The target is a CGGC domain-containing protein from Archaea, possibly a single domain of a longer chain. Its site combines the N-terminus, a largely nonpolar surface of strands and loops, and a helical stretch carrying arginines.

Target sequence: MVSVSRPVPYDRIVKELNGSEQVAIVACNSCANYCQTGGRRAMSSMRTSLISDGFNVVSSHIVTKACILSDLRGVDLPDGVDTVLMMACVSGCRAARRLFQGKKVLSTNVTLGIGYYDSSRKGSVLVSPYPGYQDEVGKAFPGIREDGSPASRCDR

The starting design is a 66-residue minibinder: GKSSEKEFEKFRSRLLKEIRRVLKFVKDPEERFSEFIQSVNHLAESFSEKIVVRAAVEVFKIFFQN

The predicted pose of the binder on its target:
Amino acid sequence: MVSVSRPVPYDRIVKELNGSEQVAIVACNSCANYCQTGGRRAMSSMRTSLISDGFNVVSSHIVTKACILSDLRGVDLPDGVDTVLMMACVSGCRAARRLFQGKKVLSTNVTLGIGYYDSSRKGSVLVSPYPGYQDEVGKAFPGIREDGSPASRCDR
Amino acid sequence: GKSSEKEFEKFRSRLLKEIRRVLKFVKDPEERFSEFIQSVNHLAESFSEKIVVRAAVEVFKIFFQN
């Protein structure tokens, strides 16, 4: 069983950043990795895009399951980090707010509900939605762009 | 099979009891979802993915859908 998430658009994420803050990226390698809203590849793309746009990304971290405090406690944030950018579902973001008290914690993901990973579709299928996401049931995440390529958070 | 359905019923019963307990006084939607995920992760260790997904879907409908 996995949580199912889709990306917050990159332009909306950068609107929450002021450009002078020290940013650390923390990405979940479990549920969010299956949706490509977390994991190493999505984290690397986010880091590259933010640096290219002049943001001060001082570290990036992979955690096995961001929602498990013992896993998240293994993240050693550099001194002076102002903002933690969480590439995780709401459960991972909640854990981060508990652990990184006094820092701004921003989520990069919209959590849709729960489902399962489908290897043939290379994504997580939404089965049980949160209220408001019923129309997303049966879709695989990541989604597909109009040109047939997988959706990317870092498209401009 | 018959043992697979027995395992499903065992996991579903345990999950339902746990979710009823941990969500009894939790009103915040983010906290409720987080507690659900934590409970599934905690209880799933000795059950197949198919059993866990099937039961989690049923229990999620009870507590998170209007």

The binder's second helix runs past target Val90, Ser91 and Arg94, while its third reaches target Met1 and the stretch from Val127 to Tyr130. All structures and effects here come from computational predictions assessed at the interface, and none has been measured. Each mutant is compared with the parent, the best design up to that point.

The V57T mutant's engagement with the target likely fades. Binder Val57 rests against target Val127 and makes a backbone hydrogen bond to Ser128. Threonine keeps the Val127 contact but loses the bond, and its hydroxyl probably suits that nonpolar neighbor less well than a methyl does.

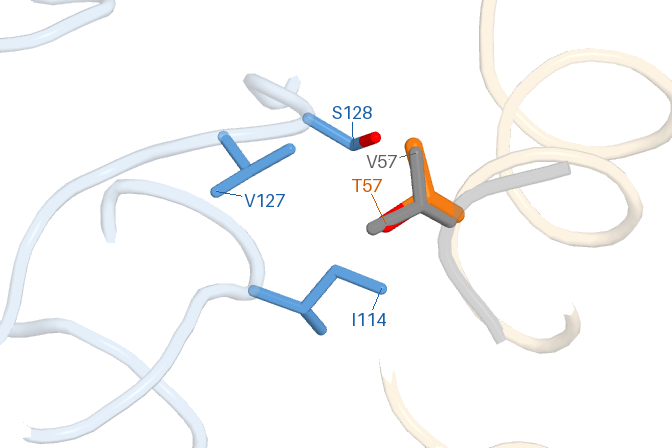
V57T beside target Ile114, Val127 and Ser128, with the old side chain gray, the new one orange and target residues blue. In every panel, a dashed line is a polar contact in that particular model; only those that persist from model to model count as bonds in the text.

The binder bearing E30N/Q38G is predicted to stick less well than the parent. Binder Glu30 forms a salt bridge with target Arg97, and Gln38 grazes target Cys67 and Arg94. The mutant cannot be placed reliably on the target. Lost charge or a helix loosened by glycine could be responsible, but the two are not separated here.

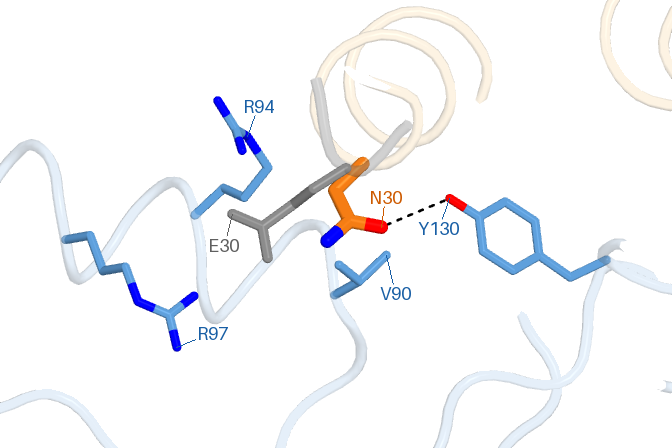
E30N with target Val90, Arg94, Arg97 and Tyr130.

Relative to the parent, E31D makes the predicted interaction neither stronger nor weaker. Like the glutamate, binder Asp31 lies against target Arg94 and pairs with both Arg94 and Arg98. These long, flexible partners can apparently accommodate a shorter acid.

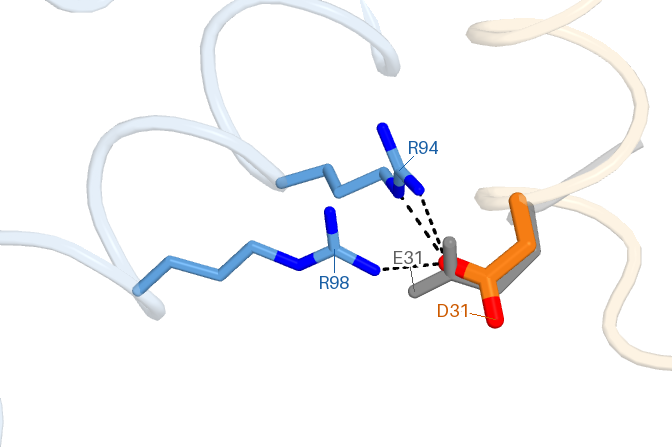
E31D with target Arg94 and Arg98.

With Q38V, engagement likely remains steady. Valine turns a glancing contact into packing against target Cys67. Elsewhere, the salt bridges to target Arg97 and Arg98 disappear, as does binder Phe64's contact with target Tyr130, so gains and losses may cancel.

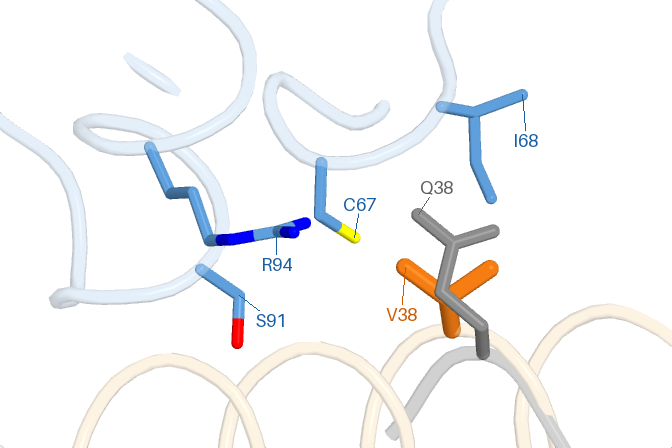
Q38V with target Cys67, Ile68, Ser91 and Arg94.

The binder carrying F60D is expected to hold the target far worse than the parent. Binder Phe60 covers target Ile114 and Ser128, and with aspartate there no dependable binding mode emerges. A short, charged side chain is presumably a poor replacement for a ring on this largely nonpolar patch.

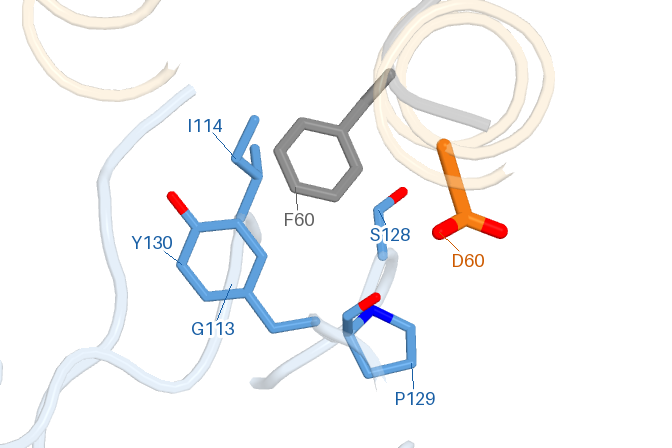
F60D with target Gly113, Ile114, Ser128, Pro129 and Tyr130.

F64D leaves the predicted interaction about as strong as the parent's. Binder Phe64 leans on target Tyr130, whereas aspartate only brushes Pro131. Binder Glu30 and Ser34 gain backbone hydrogen bonds to target Tyr130 and Ser91, while the Arg97 and Arg98 salt bridges go. Unlike Phe60, this ring near the binder's end seems dispensable.

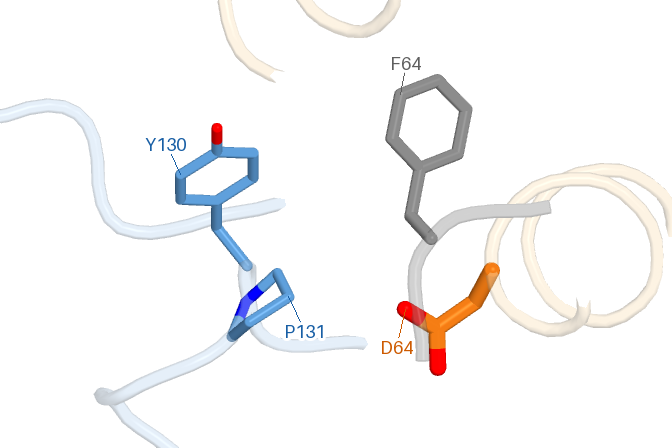
F64D with target Tyr130 and Pro131.

The V53T mutant's engagement likely intensifies, and it becomes the parent. Binder Val53 touches target Met1 and Tyr116. Threonine gives up Tyr116 but stays against Met1 and hydrogen-bonds to its backbone. Binder Lys61 also reaches target Ser128, while Gln65 loses its bond to the backbone of target Pro129. The same exchange was unfavorable at position 57, and the difference is plausibly that here the hydroxyl finds a partner.

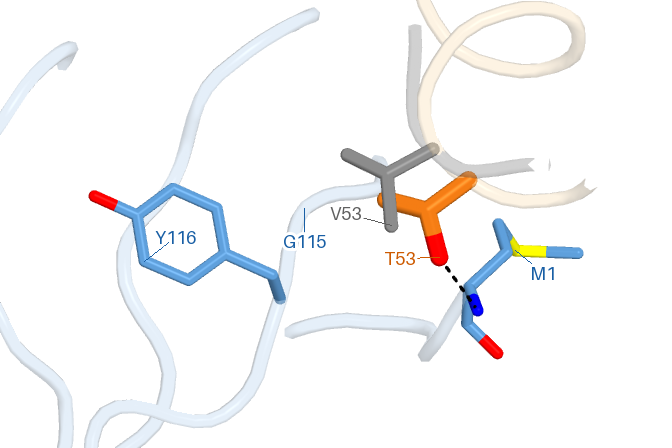
V53T with target Met1, Gly115 and Tyr116.

The binder bearing P29K/V40L is predicted to stick worse than this parent. Binder Lys29 retains the proline's backbone hydrogen bond to target Tyr130, and Leu40 meets target Met1 as valine did. However, binder Phe33 leaves target Gly113 and Ile37 leaves Met1. The helix may sit slightly differently, though neither substitution can be singled out.

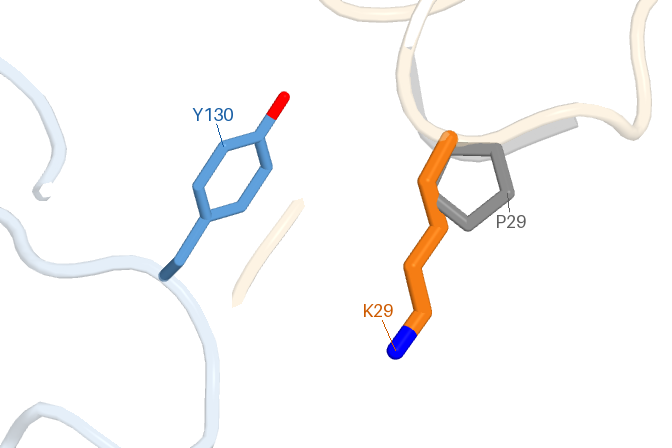
P29K with target Tyr130.

F36L/I37M makes the computed interaction much weaker. In the parent, binder Phe36 contacts target Ile114, and Ile37 lies against target Met1 and Ser91. The mutant has no trustworthy placement. Both new side chains are hydrophobic, which suggests that shape matters at one or both positions.

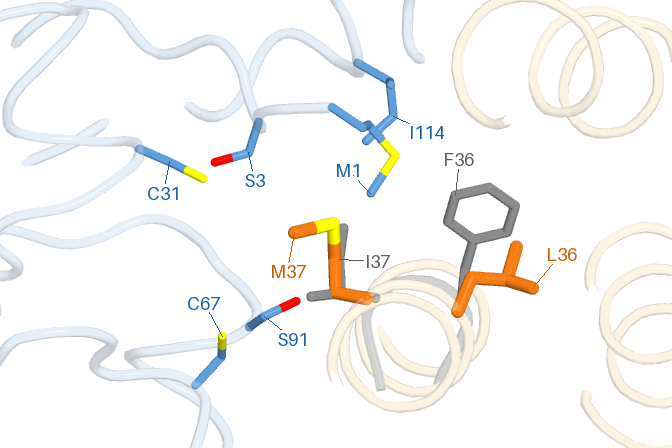
F36L/I37M with target Met1, Ser3, Cys31, Cys67, Ser91 and Ile114.

Engagement likely grows with Q38R/N41Q, and both substitutions are carried forward. Binder Arg38 lies against target Cys67, replacing the glutamine's hydrogen bond to that residue's backbone in the parent. Binder Asn41 only skims target Cys67 and Ile68, but the longer Gln41 settles against Cys67 and hydrogen-bonds to target Lys65 and the Met1 backbone. Binder Ser34 gains a backbone bond to target Ser91, while the Arg97 salt bridge and Pro29's bond to target Tyr130 lapse. The glutamine's reach is an attractive explanation, but it is never tested alone.

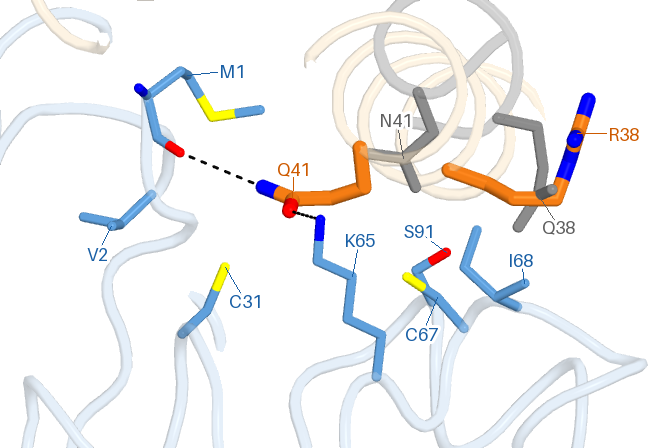
Q38R/N41Q with target Met1, Val2, Cys31, Lys65, Cys67, Ile68 and Ser91.

The binder with F33L/F60L is expected to stick far less well than the new parent. At binder position 33, leucine keeps target Val90 and Tyr130 but loses Thr111 and Gly113. At position 60, it keeps target Ile114 and Ser128 but loses Pro129. Each leucine covers less than the ring it replaces, a likely cause of the drop, although their shares are unknown.

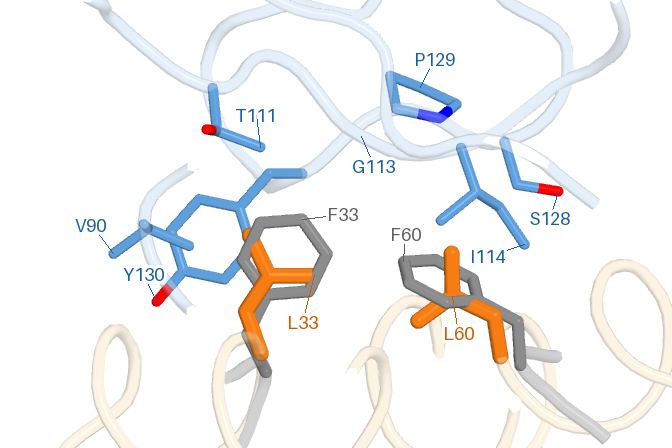
F33L/F60L with target Val90, Thr111, Gly113, Ile114, Ser128, Pro129 and Tyr130.

Relative to the parent, F36I weakens the predicted interaction. Binder Phe36 reaches target Ile114, whereas the shorter, branched isoleucine makes no lasting contact with the target. Gains elsewhere, including a salt bridge from binder Glu35 to target Arg94, apparently do not compensate.

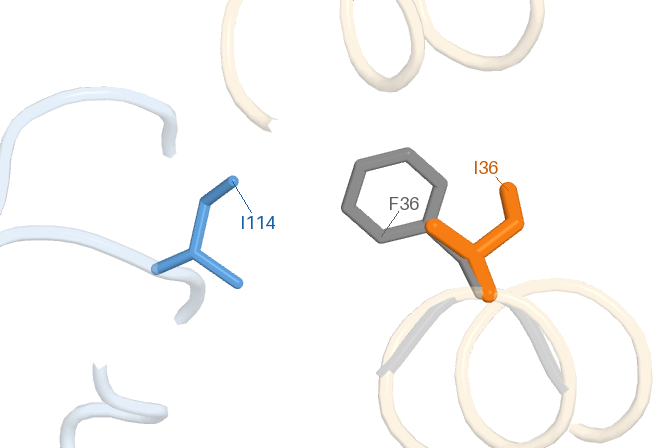
F36I with target Ile114.

The I37V mutant's engagement likely slips. Binder Val37 touches target Ser3 and Ser91 just as isoleucine does, and binder Phe33 even picks up target Ile114. The contacts do not explain the decline, though a side chain one carbon smaller may fill the space less snugly.

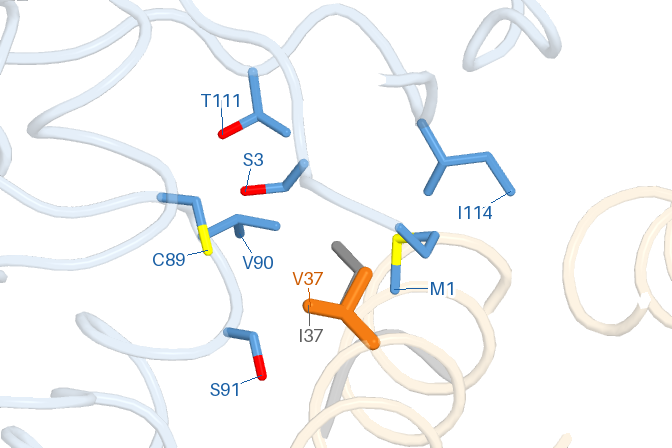
I37V with target Met1, Ser3, Cys89, Val90, Ser91, Thr111 and Ile114.

The binder bearing V52I is predicted to hold on far worse than the parent. Either side chain at binder position 52 only grazes target Met1, so the direct contact offers no explanation. Further away, backbone hydrogen bonds to target Tyr130 and Ser91 vanish, binder Phe33 gains target Ser3 and Ile114, and the Arg97 salt bridge returns. Perhaps the added bulk shifts the binder's helices against each other.

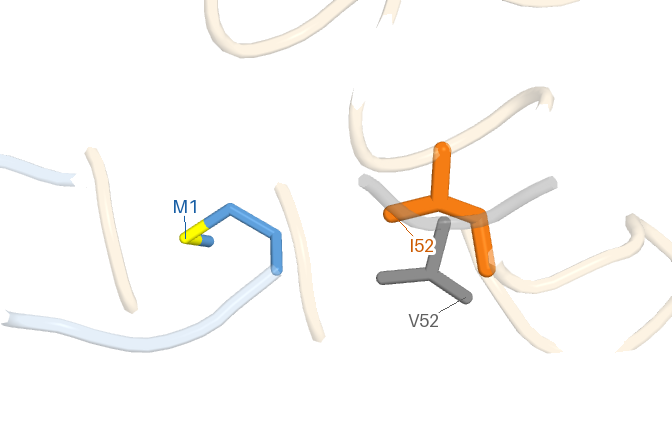
V52I with target Met1.

F36W makes the modelled interaction much weaker. Tryptophan still meets target Ile114, but binder Arg38 leaves target Cys67 and ends up near the similarly charged target Arg98. The larger ring may displace the helix. Together with F36I, this suggests that position 36 needs something close to phenylalanine's size and shape.

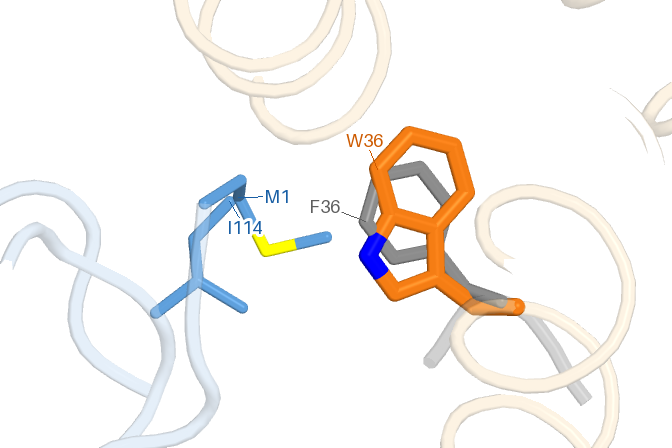
F36W with target Met1 and Ile114.

With S34A, engagement likely intensifies, and the substitution is kept. Binder Ala34 preserves the serine's contacts with target Ser91 and Arg94, including the backbone hydrogen bond to Ser91, and adds Val90. Binder Arg38 also gains a backbone bond to target Ser91. The hydroxyl appears unnecessary, and alanine probably suits both the helix and the nonpolar Val90 better.

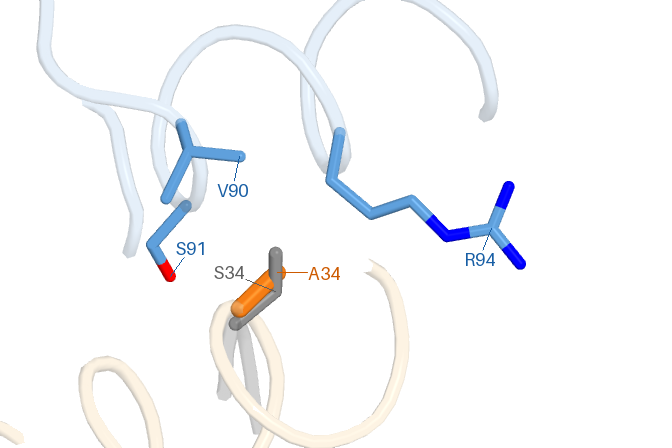
S34A with target Val90, Ser91 and Arg94.

The best design overall is S34A/Q38R/N41Q/V53T, with a confidently modelled interface and far better predicted binding than the starting design.

Final sequence: GKSSEKEFEKFRSRLLKEIRRVLKFVKDPEERFAEFIRSVQHLAESFSEKIVTRAAVEVFKIFFQN

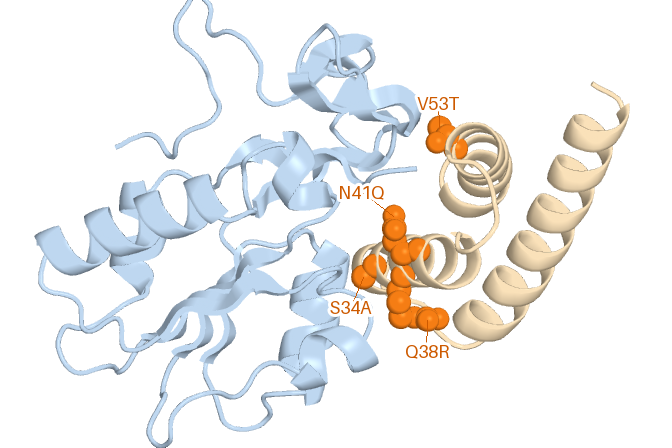
The final complex, with the target pale blue, the binder pale orange and side chains that differ from the start shown as orange spheres.

For this target, the predictions favor a closely fitted nonpolar center. Phenylalanines at binder positions 33, 36 and 60 cover target Val90, Thr111, Gly113, Ile114 and Ser128 to Tyr130, supported by isoleucine at 37, valine at 57 and a small alanine at 34. Around target Met1, they favor polar side chains that can reach the backbone: threonine at binder position 53, and glutamine at 41, introduced together with Arg38. Either acid serves at binder position 31 opposite target Arg94, while the Arg97 salt bridge and binder Phe64 appear optional. The predictions argue against charge at binder position 60, leucines at both 33 and 60, a smaller or larger residue at 36, a shorter one at 37, extra bulk at 52, and a hydroxyl at 57.